Substitutions in a minibinder against a BlaI/MecI/CopY family regulator

The target was a BlaI/MecI/CopY family transcriptional regulator from Lachnospiraceae.

Target sequence: MNRKTLSPRQLQVMEILWEAKEGMTASAIVKSSPDLQINTVQASLRSLVAKKYVQVGDIVYSGTVLSRSYIPLVSREEYLEMSCRQLSRLSGPSLVFANFIQAEKNEALLDELEEMIQQRKKELKEGE

Starting binder sequence: SLDEFFAGFSPEQTAKVMTALMEYLLNNPEGFSDEEAEDIATELLDWFLDYLGDLEQAGEDPELVQELFAIADSLYEKYEERFNQ

This is the structural model for those sequences.
């Protein structure tokens, strides 16, 4: 099965899950590393579930609060093998942005984007 | 790169553009196959989450950061409905 690759923060969350003996809650993951904050961990877990690297496990107590636990679906060894064979090679977003602008019919959004671009151009000239 | 494109934007402006780009990709964009749209949408969302992670780590304006993560959650819901059915 071909899975999407992981961002550095998603991989950091996976490393924590791989070291654990059991499923972990988001709060337990936050406590495991000073480099991770709760919103980042929760968003990373949502992405990892969507990419099918993680599944939602049992609901457990975290202190006095019920919380979801998370279980890795892919082992560290499986990930390393996949990443060596199936690396993503996406183009940069500039092509997507050009096509988006040509297709966009929302004039208010296009006006807002134009304003942002004009402000940036003024900043570049003034920084001269 | 995405970092360079958004360098002059506020977090709120970044979220507005990210939302519009994602909605474009999730609605059968002309010139992209489903696989291409999914791959690009994944890269954009991964970048956006990493960007928000940097904001959260910096510790400035936690209420705004939480609001922006709620926007990211909404985008993931739409992403999952489109690609993970």
């Amino acid at each position: 099965m071909n899975r999407k690759t992981l961002s550095p923060r998603q991989l950091q969350v996976m490393e924590i899950l791989w070291e654990a003996k059991e499923g972990m809650t988001a709060s337990a993951i936050v406590k495991s590393s000073p480099d991770l904050q709760i919103n980042t961990v929760q968003a990373s877990l949502r992405s990892l579930v969507a990419k099918k690297y993680v599944q939602v496990g049992d609901i457990v107590y975290s202190g006095t609060v019920l919380s979801r636990s998370y279980i890795p679906l892919v082992s560290r060894e499986e990930y390393l093998e996949m990443s060596c064979r199936q690396l993503s090679r996406l183009s940069g977003p500039s092509l997507v942005f050009a096509n988006f602008i040509q297709a966009e019919k929302n004039e208010a959004l296009l006006d807002e984007l134009e304003e942002m671009i004009q402000q940036r151009k003024k900043e570049l000239k003034e920084g001269e | 790169s995405l970092d360079e494109f958004f360098a002059g934007f506020s977090p709120e402006q970044t979220a507005k553009v990210m939302t519009a780009l994602m909605e474009y990709l999730l609605n059968n964009p002309e010139g992209f196959s489903d696989e291409e749209a999914e791959d690009i949408a994944t890269e954009l969302l991964d970048w956006f989450l990493d960007y928000l992670g940097d904001l959260e780590q910096a510790g400035e304006d936690p209420e705004l950061v939480q609001e922006l993560f709620a926007i990211a959650d909404s985008l993931y819901e739409k992403y999952e409905e489109r690609f993970n059915q």

All structures and binding outcomes here are computed predictions, with no affinity measurements behind them.

1. L21I+Y24N+I40S+D73N. In the starting binder, the first template, Leu21, Tyr24 and Ile40 lay against the target's hydrophobic Val96, Phe97 and Phe100 patch, and Asp73 formed a salt bridge with target Arg46. Predicted binding was essentially unchanged, and the template stayed. Ile21 preserved the packing and Asn24 hydrogen-bonded to target Asn99, while Ser40 and Asn73 made only faint contact. New contacts may have offset those lost.

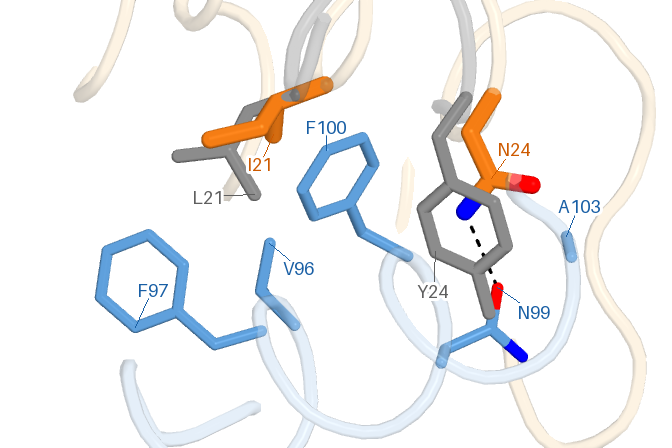
Y24N and L21I near target Phe97, Asn99 and Phe100, with old side chains gray, new ones orange and target residues blue. Each close-up shows one of several predicted models, with close polar atoms joined by dashes; the text counts only contacts that most of the models share.

2. Q13W+D73W. Binder Gln13, in helix 2, rested on target Met116, and Asp73, in helix 4, paired with target Arg46. The variant was predicted to bind worse and could not be placed reliably. Either bulky indole may have crowded the interface.

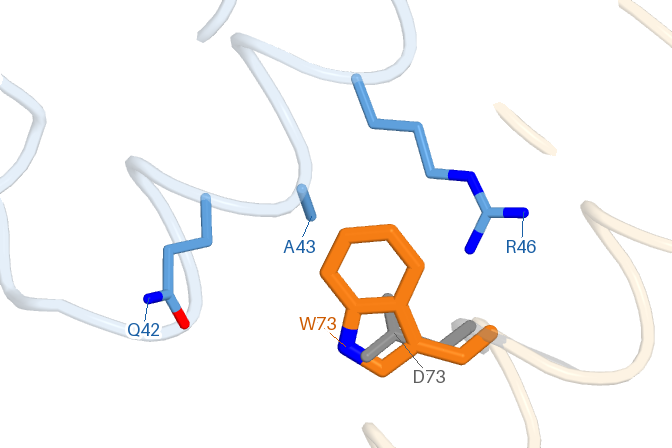
D73W beside target Ala43 and Arg46.

3. F32I+I40T+E56N+E77K. Binder Phe32 and Ile40 touched target Asn99 and Val96, respectively, and Glu77 grazed target Arg46. Glu56, in helix 3, hydrogen-bonded to the backbone and side chains of target Asn39 and Thr40. A large predicted loss followed, with no dependable binding mode. Disrupting the Glu56 network was a plausible cause, though this variant could not single it out.

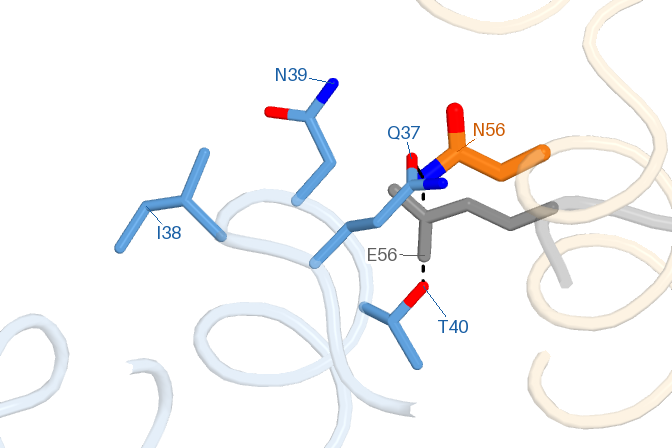
E56N with target Gln37, Asn39 and Thr40.

4. Q66N. Binder Gln66, in helix 4, only brushed target Asn39. The substitution made no appreciable difference to predicted binding and was not kept. The shorter amide hydrogen-bonded to Asn39, but binder Asp50 lost its salt bridge to target Arg9, perhaps cancelling any benefit.

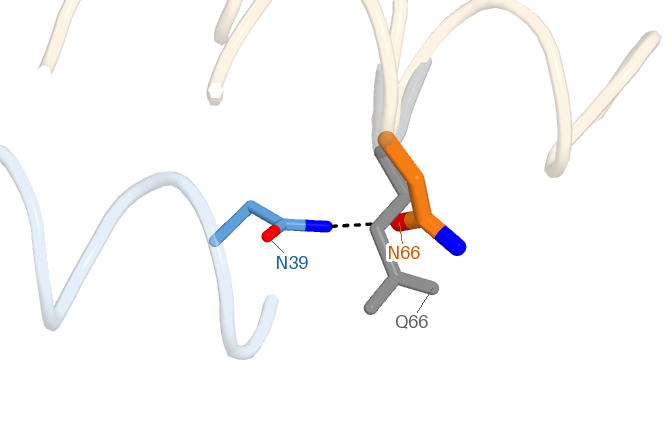
Q66N next to target Asn39.

5. Y76Q. Binder Tyr76, in helix 4, lay across target Arg46, Ser47 and Ala50 and hydrogen-bonded to Ser47. This variant was predicted to bind far better and became the template. Gln76 still met Arg46 and hydrogen-bonded to the backbone of target Ala43. Binder Gln57 gained contacts with target Pro34 and Asp35, and binder Gln66 bonded to target Asn39. Replacing the rigid ring with a slim, flexible amide may have let the helices seat better.

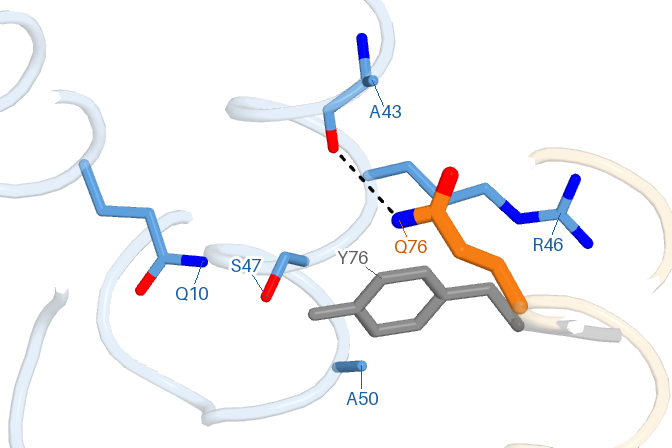
Y76Q among target Ala43, Arg46, Ser47 and Ala50.

6. E56M. Binder Glu56 packed against target Gln37 and hydrogen-bonded to target Asn39 and Thr40, near the start of a helix. The predicted loss was large, and the variant had no trustworthy placement. Exposed backbone NH groups at a helix start suit a carboxylate, and methionine offers similar length without the charge or strong hydrogen bonding.

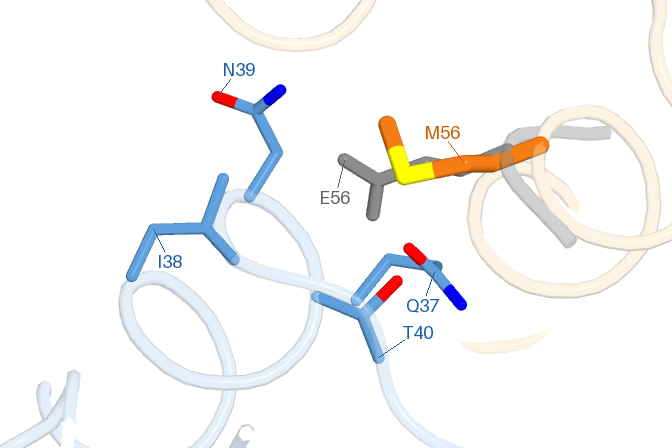
E56M, laid onto the template's pose, by target Gln37, Asn39 and Thr40.

7. E56N. Here a polar amide replaced binder Glu56 and its grip on target Asn39 and Thr40. The variant was predicted to bind far worse, again with an uncertain binding mode. Polarity alone seemed insufficient, as asparagine is both shorter and uncharged. This substitution could by itself have explained the loss in variant 3.

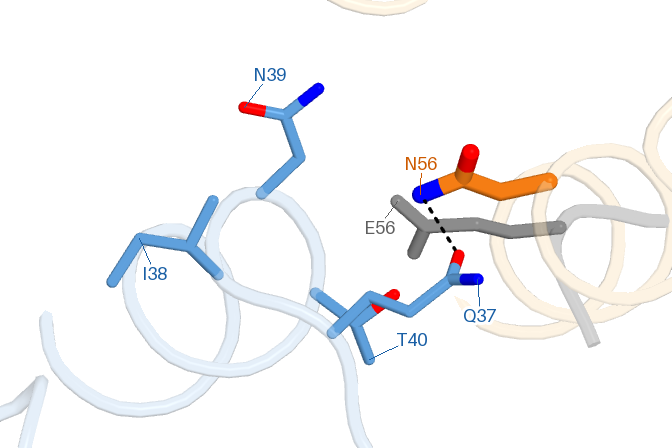
E56N facing target Gln37, Asn39 and Thr40.

8. D39I+L49Q+D54M+D73A. Binder Asp39, Asp54 and Asp73 formed salt bridges with target Lys4, Arg9 and Arg46, respectively, and Leu49 sat on target Ala43. The result was a predicted loss. Gln49 added a hydrogen bond to target Ser47, but Ile39 made no lasting contact, and Met54 and Ala73 hardly reached the arginines. Removing acids opposite a basic surface probably cost more than the new bonds returned.

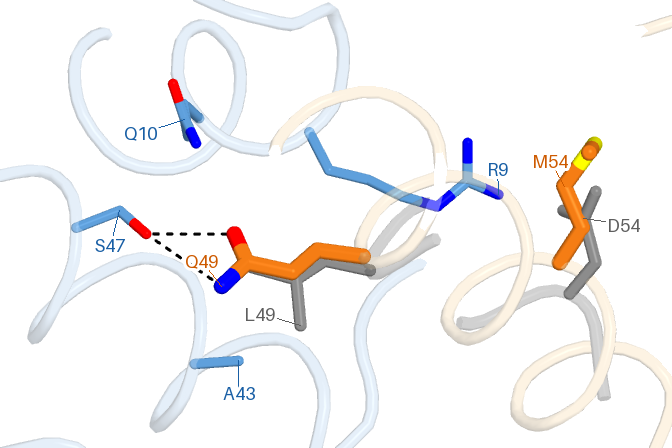
L49Q and D54M near target Arg9, Ala43 and Ser47.

9. Q66N. In the template carrying Y76Q, binder Gln66 hydrogen-bonded to target Asn39. Predicted binding held level, so the template was retained. Asn66 made the same bond, suggesting that either amide could serve.

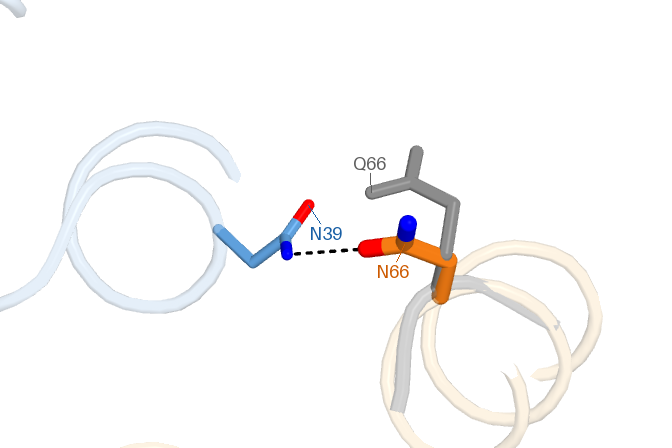
Q66N and target Asn39.

10. E77D. Binder Glu77, in helix 4, made only glancing contact with target Arg46. There was neither a predicted gain nor a loss, and the substitution was set aside. Asp77 formed a salt bridge with Arg46, but binder Gln76 lost its bond to target Ala43, a possible trade-off.

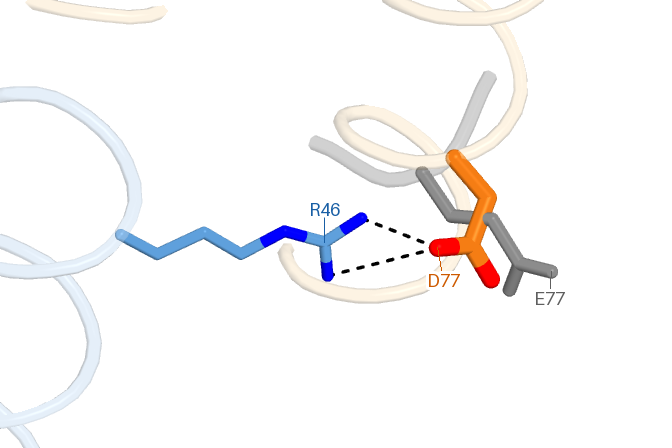
E77D beside target Arg46.

11. L21R+T42S+L55F+Q66N. Binder Leu21 packed against target Phe100, Thr42 touched target Lys4, Leu55 had no stable target contact, and Gln66 bonded to target Asn39. The combination gave a predicted gain and became the template. Arg21 lay along target Phe100 and Leu109 and formed a salt bridge with target Glu104, while the other substituted positions kept their roles. The binder also shifted, bringing its Leu2, Phe5 and Phe9 against target Phe97, Ile101 and Leu113. Arginine's aliphatic stem and charged tip plausibly suited the edge of this hydrophobic patch, but its contribution was not isolated.

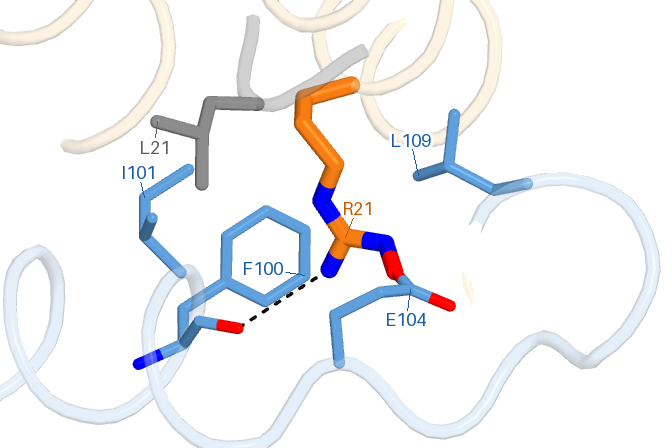
L21R with target Phe100, Glu104 and Leu109.

12. E77D. In the new template, binder Glu77 still only skimmed target Arg46. The variant was predicted to bind about as well and was not adopted. Asp77 again bridged to Arg46, perhaps adding little because binder Asp73 already lay beside that charge.

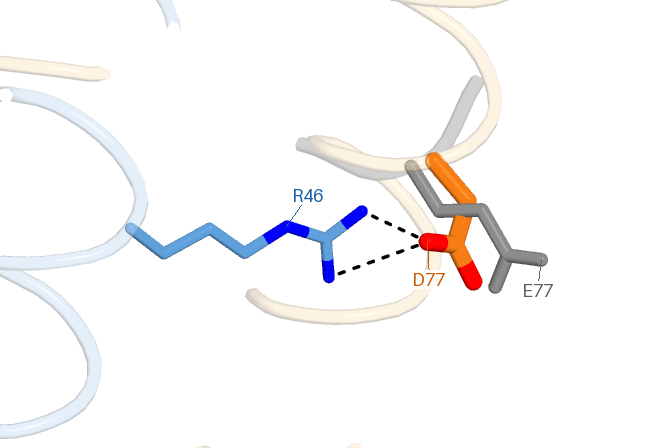
E77D opposite target Arg46.

13. K16L+E38D+E56D+F69I. Binder Lys16 paired with target Glu112, Glu38 touched target Lys4, Glu56 bonded to target Asn39 and Thr40, and Phe69 covered target Asn39, Thr40 and Ala43. Predicted binding fell sharply. Asp38 gained a salt bridge to Lys4, but Leu16 lost Glu112, Ile69 lost Ala43, and Asp56 made none of the glutamate's hydrogen bonds. Given variants 6 and 7, position 56 was the likeliest cause, with aspartate apparently too short despite its charge.

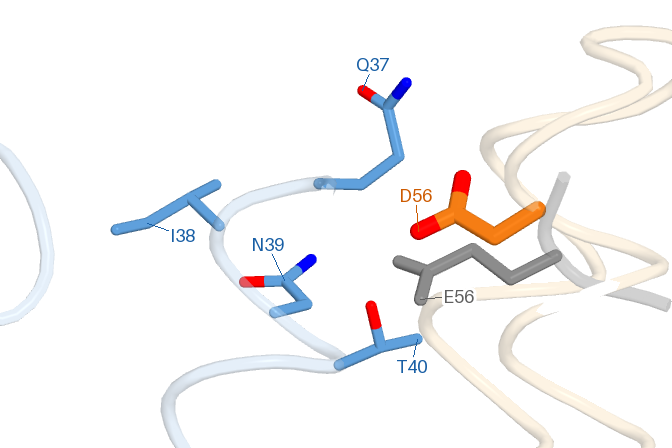
E56D near target Gln37, Asn39 and Thr40.

14. L49T+N84L. Binder Leu49, in helix 3, rested on target Ala43, while Asn84, near the C-terminus, had no persistent target contact in this template. The pair was predicted to bind better and was carried forward. Thr49 kept the Ala43 contact, Leu84 packed onto target Ala50, and binder Ile40 reached target Phe100. Added nonpolar contact may have helped, although neither substitution was tested alone.

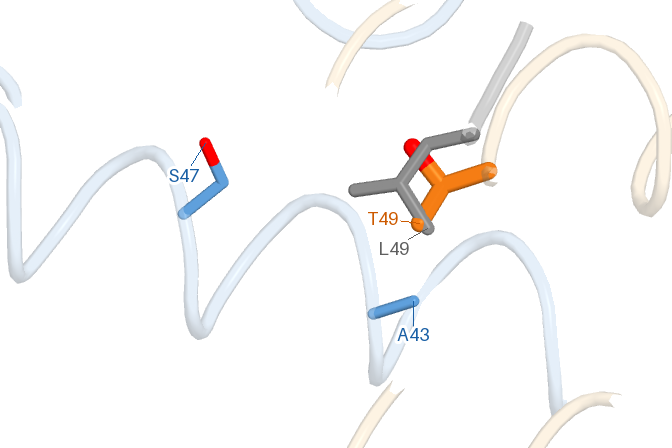
L49T by target Ala43 and Ser47.

15. Q13L+D50F. Binder Gln13 touched target Met116, and Asp50, in helix 3, hydrogen-bonded to target Ser7 and the backbone of target Arg9. This variant showed a large predicted loss. Leu13 extended its packing to target Glu112 and Leu113, while Phe50 lay on target Pro8 and Arg9 without hydrogen bonding. Asp50 had capped the start of another target helix, so covering those polar groups with a ring was the more likely problem.

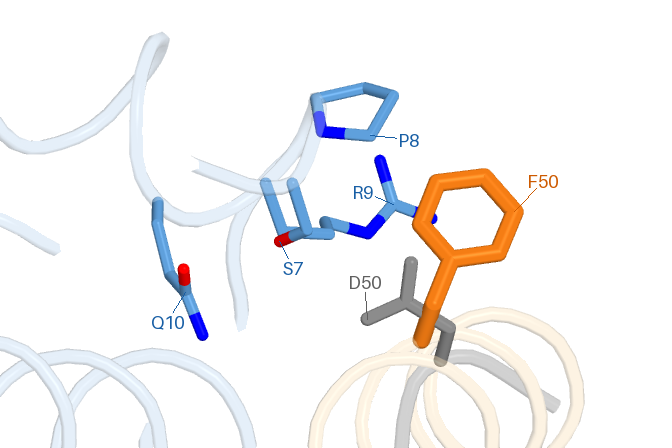
D50F against target Ser7, Pro8 and Arg9.

16. D54N+L84E. Binder Asp54 formed a salt bridge with target Arg9, and Leu84 packed against target Ala50. The variant was predicted to bind worse. Asn54 kept only a neutral hydrogen bond to Arg9, and Glu84 put a charged side chain against Ala50. Either could have weakened the modelled interface.

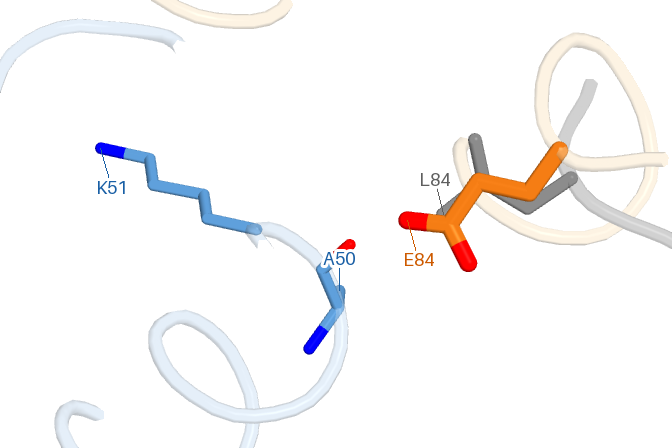
L84E near target Ala50 and Lys51.

The best design was variant 14, which combined L21R+T42S+L49T+L55F+Q66N+Y76Q+N84L. It was predicted to bind far better than the starting binder, with a confidently modelled interface.

Final binder sequence: SLDEFFAGFSPEQTAKVMTARMEYLLNNPEGFSDEEAEDIASELLDWFTDYLGDFEQAGEDPELVNELFAIADSLQEKYEERFLQ

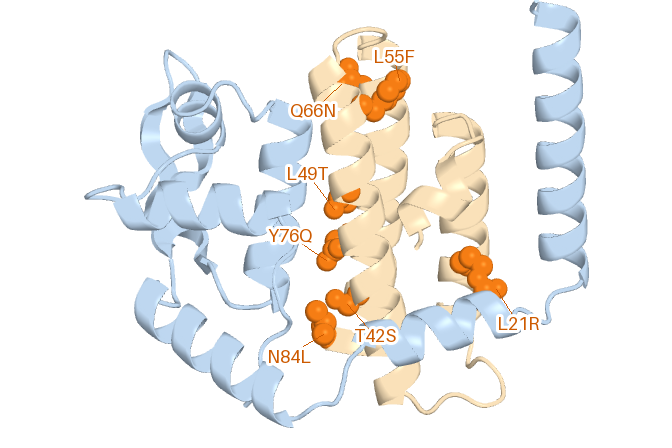
The final complex, with the target pale blue, the binder pale orange and side chains that differ from the start as orange spheres.

Overall, the predictions favored acidic binder residues against the target's polar, basic region. Glu56 had the clearest requirement, apparently needing both length and charge to engage target Asn39 and Thr40. Binder Asp50 and Asp54 at target Ser7 and Arg9 also looked worth preserving, though they were changed only in combinations. Along target Ala43 to Ala50, the predictions preferred glutamine to tyrosine at binder position 76, and the Thr49 and Leu84 pair. Position 66 accepted either amide, and position 77 either acid.

On the target's hydrophobic patch (Val96, Phe97, Phe100, Leu109, Leu113 and Met116), the best model placed nonpolar binder residues such as Leu2, Phe5, Phe9 and Ile40, with Arg21 reaching target Glu104 at the rim. The predictions argued against replacing Glu56, stripping several interface acids at once, or using the combinations that put large aromatics at binder positions 13, 50 or 73.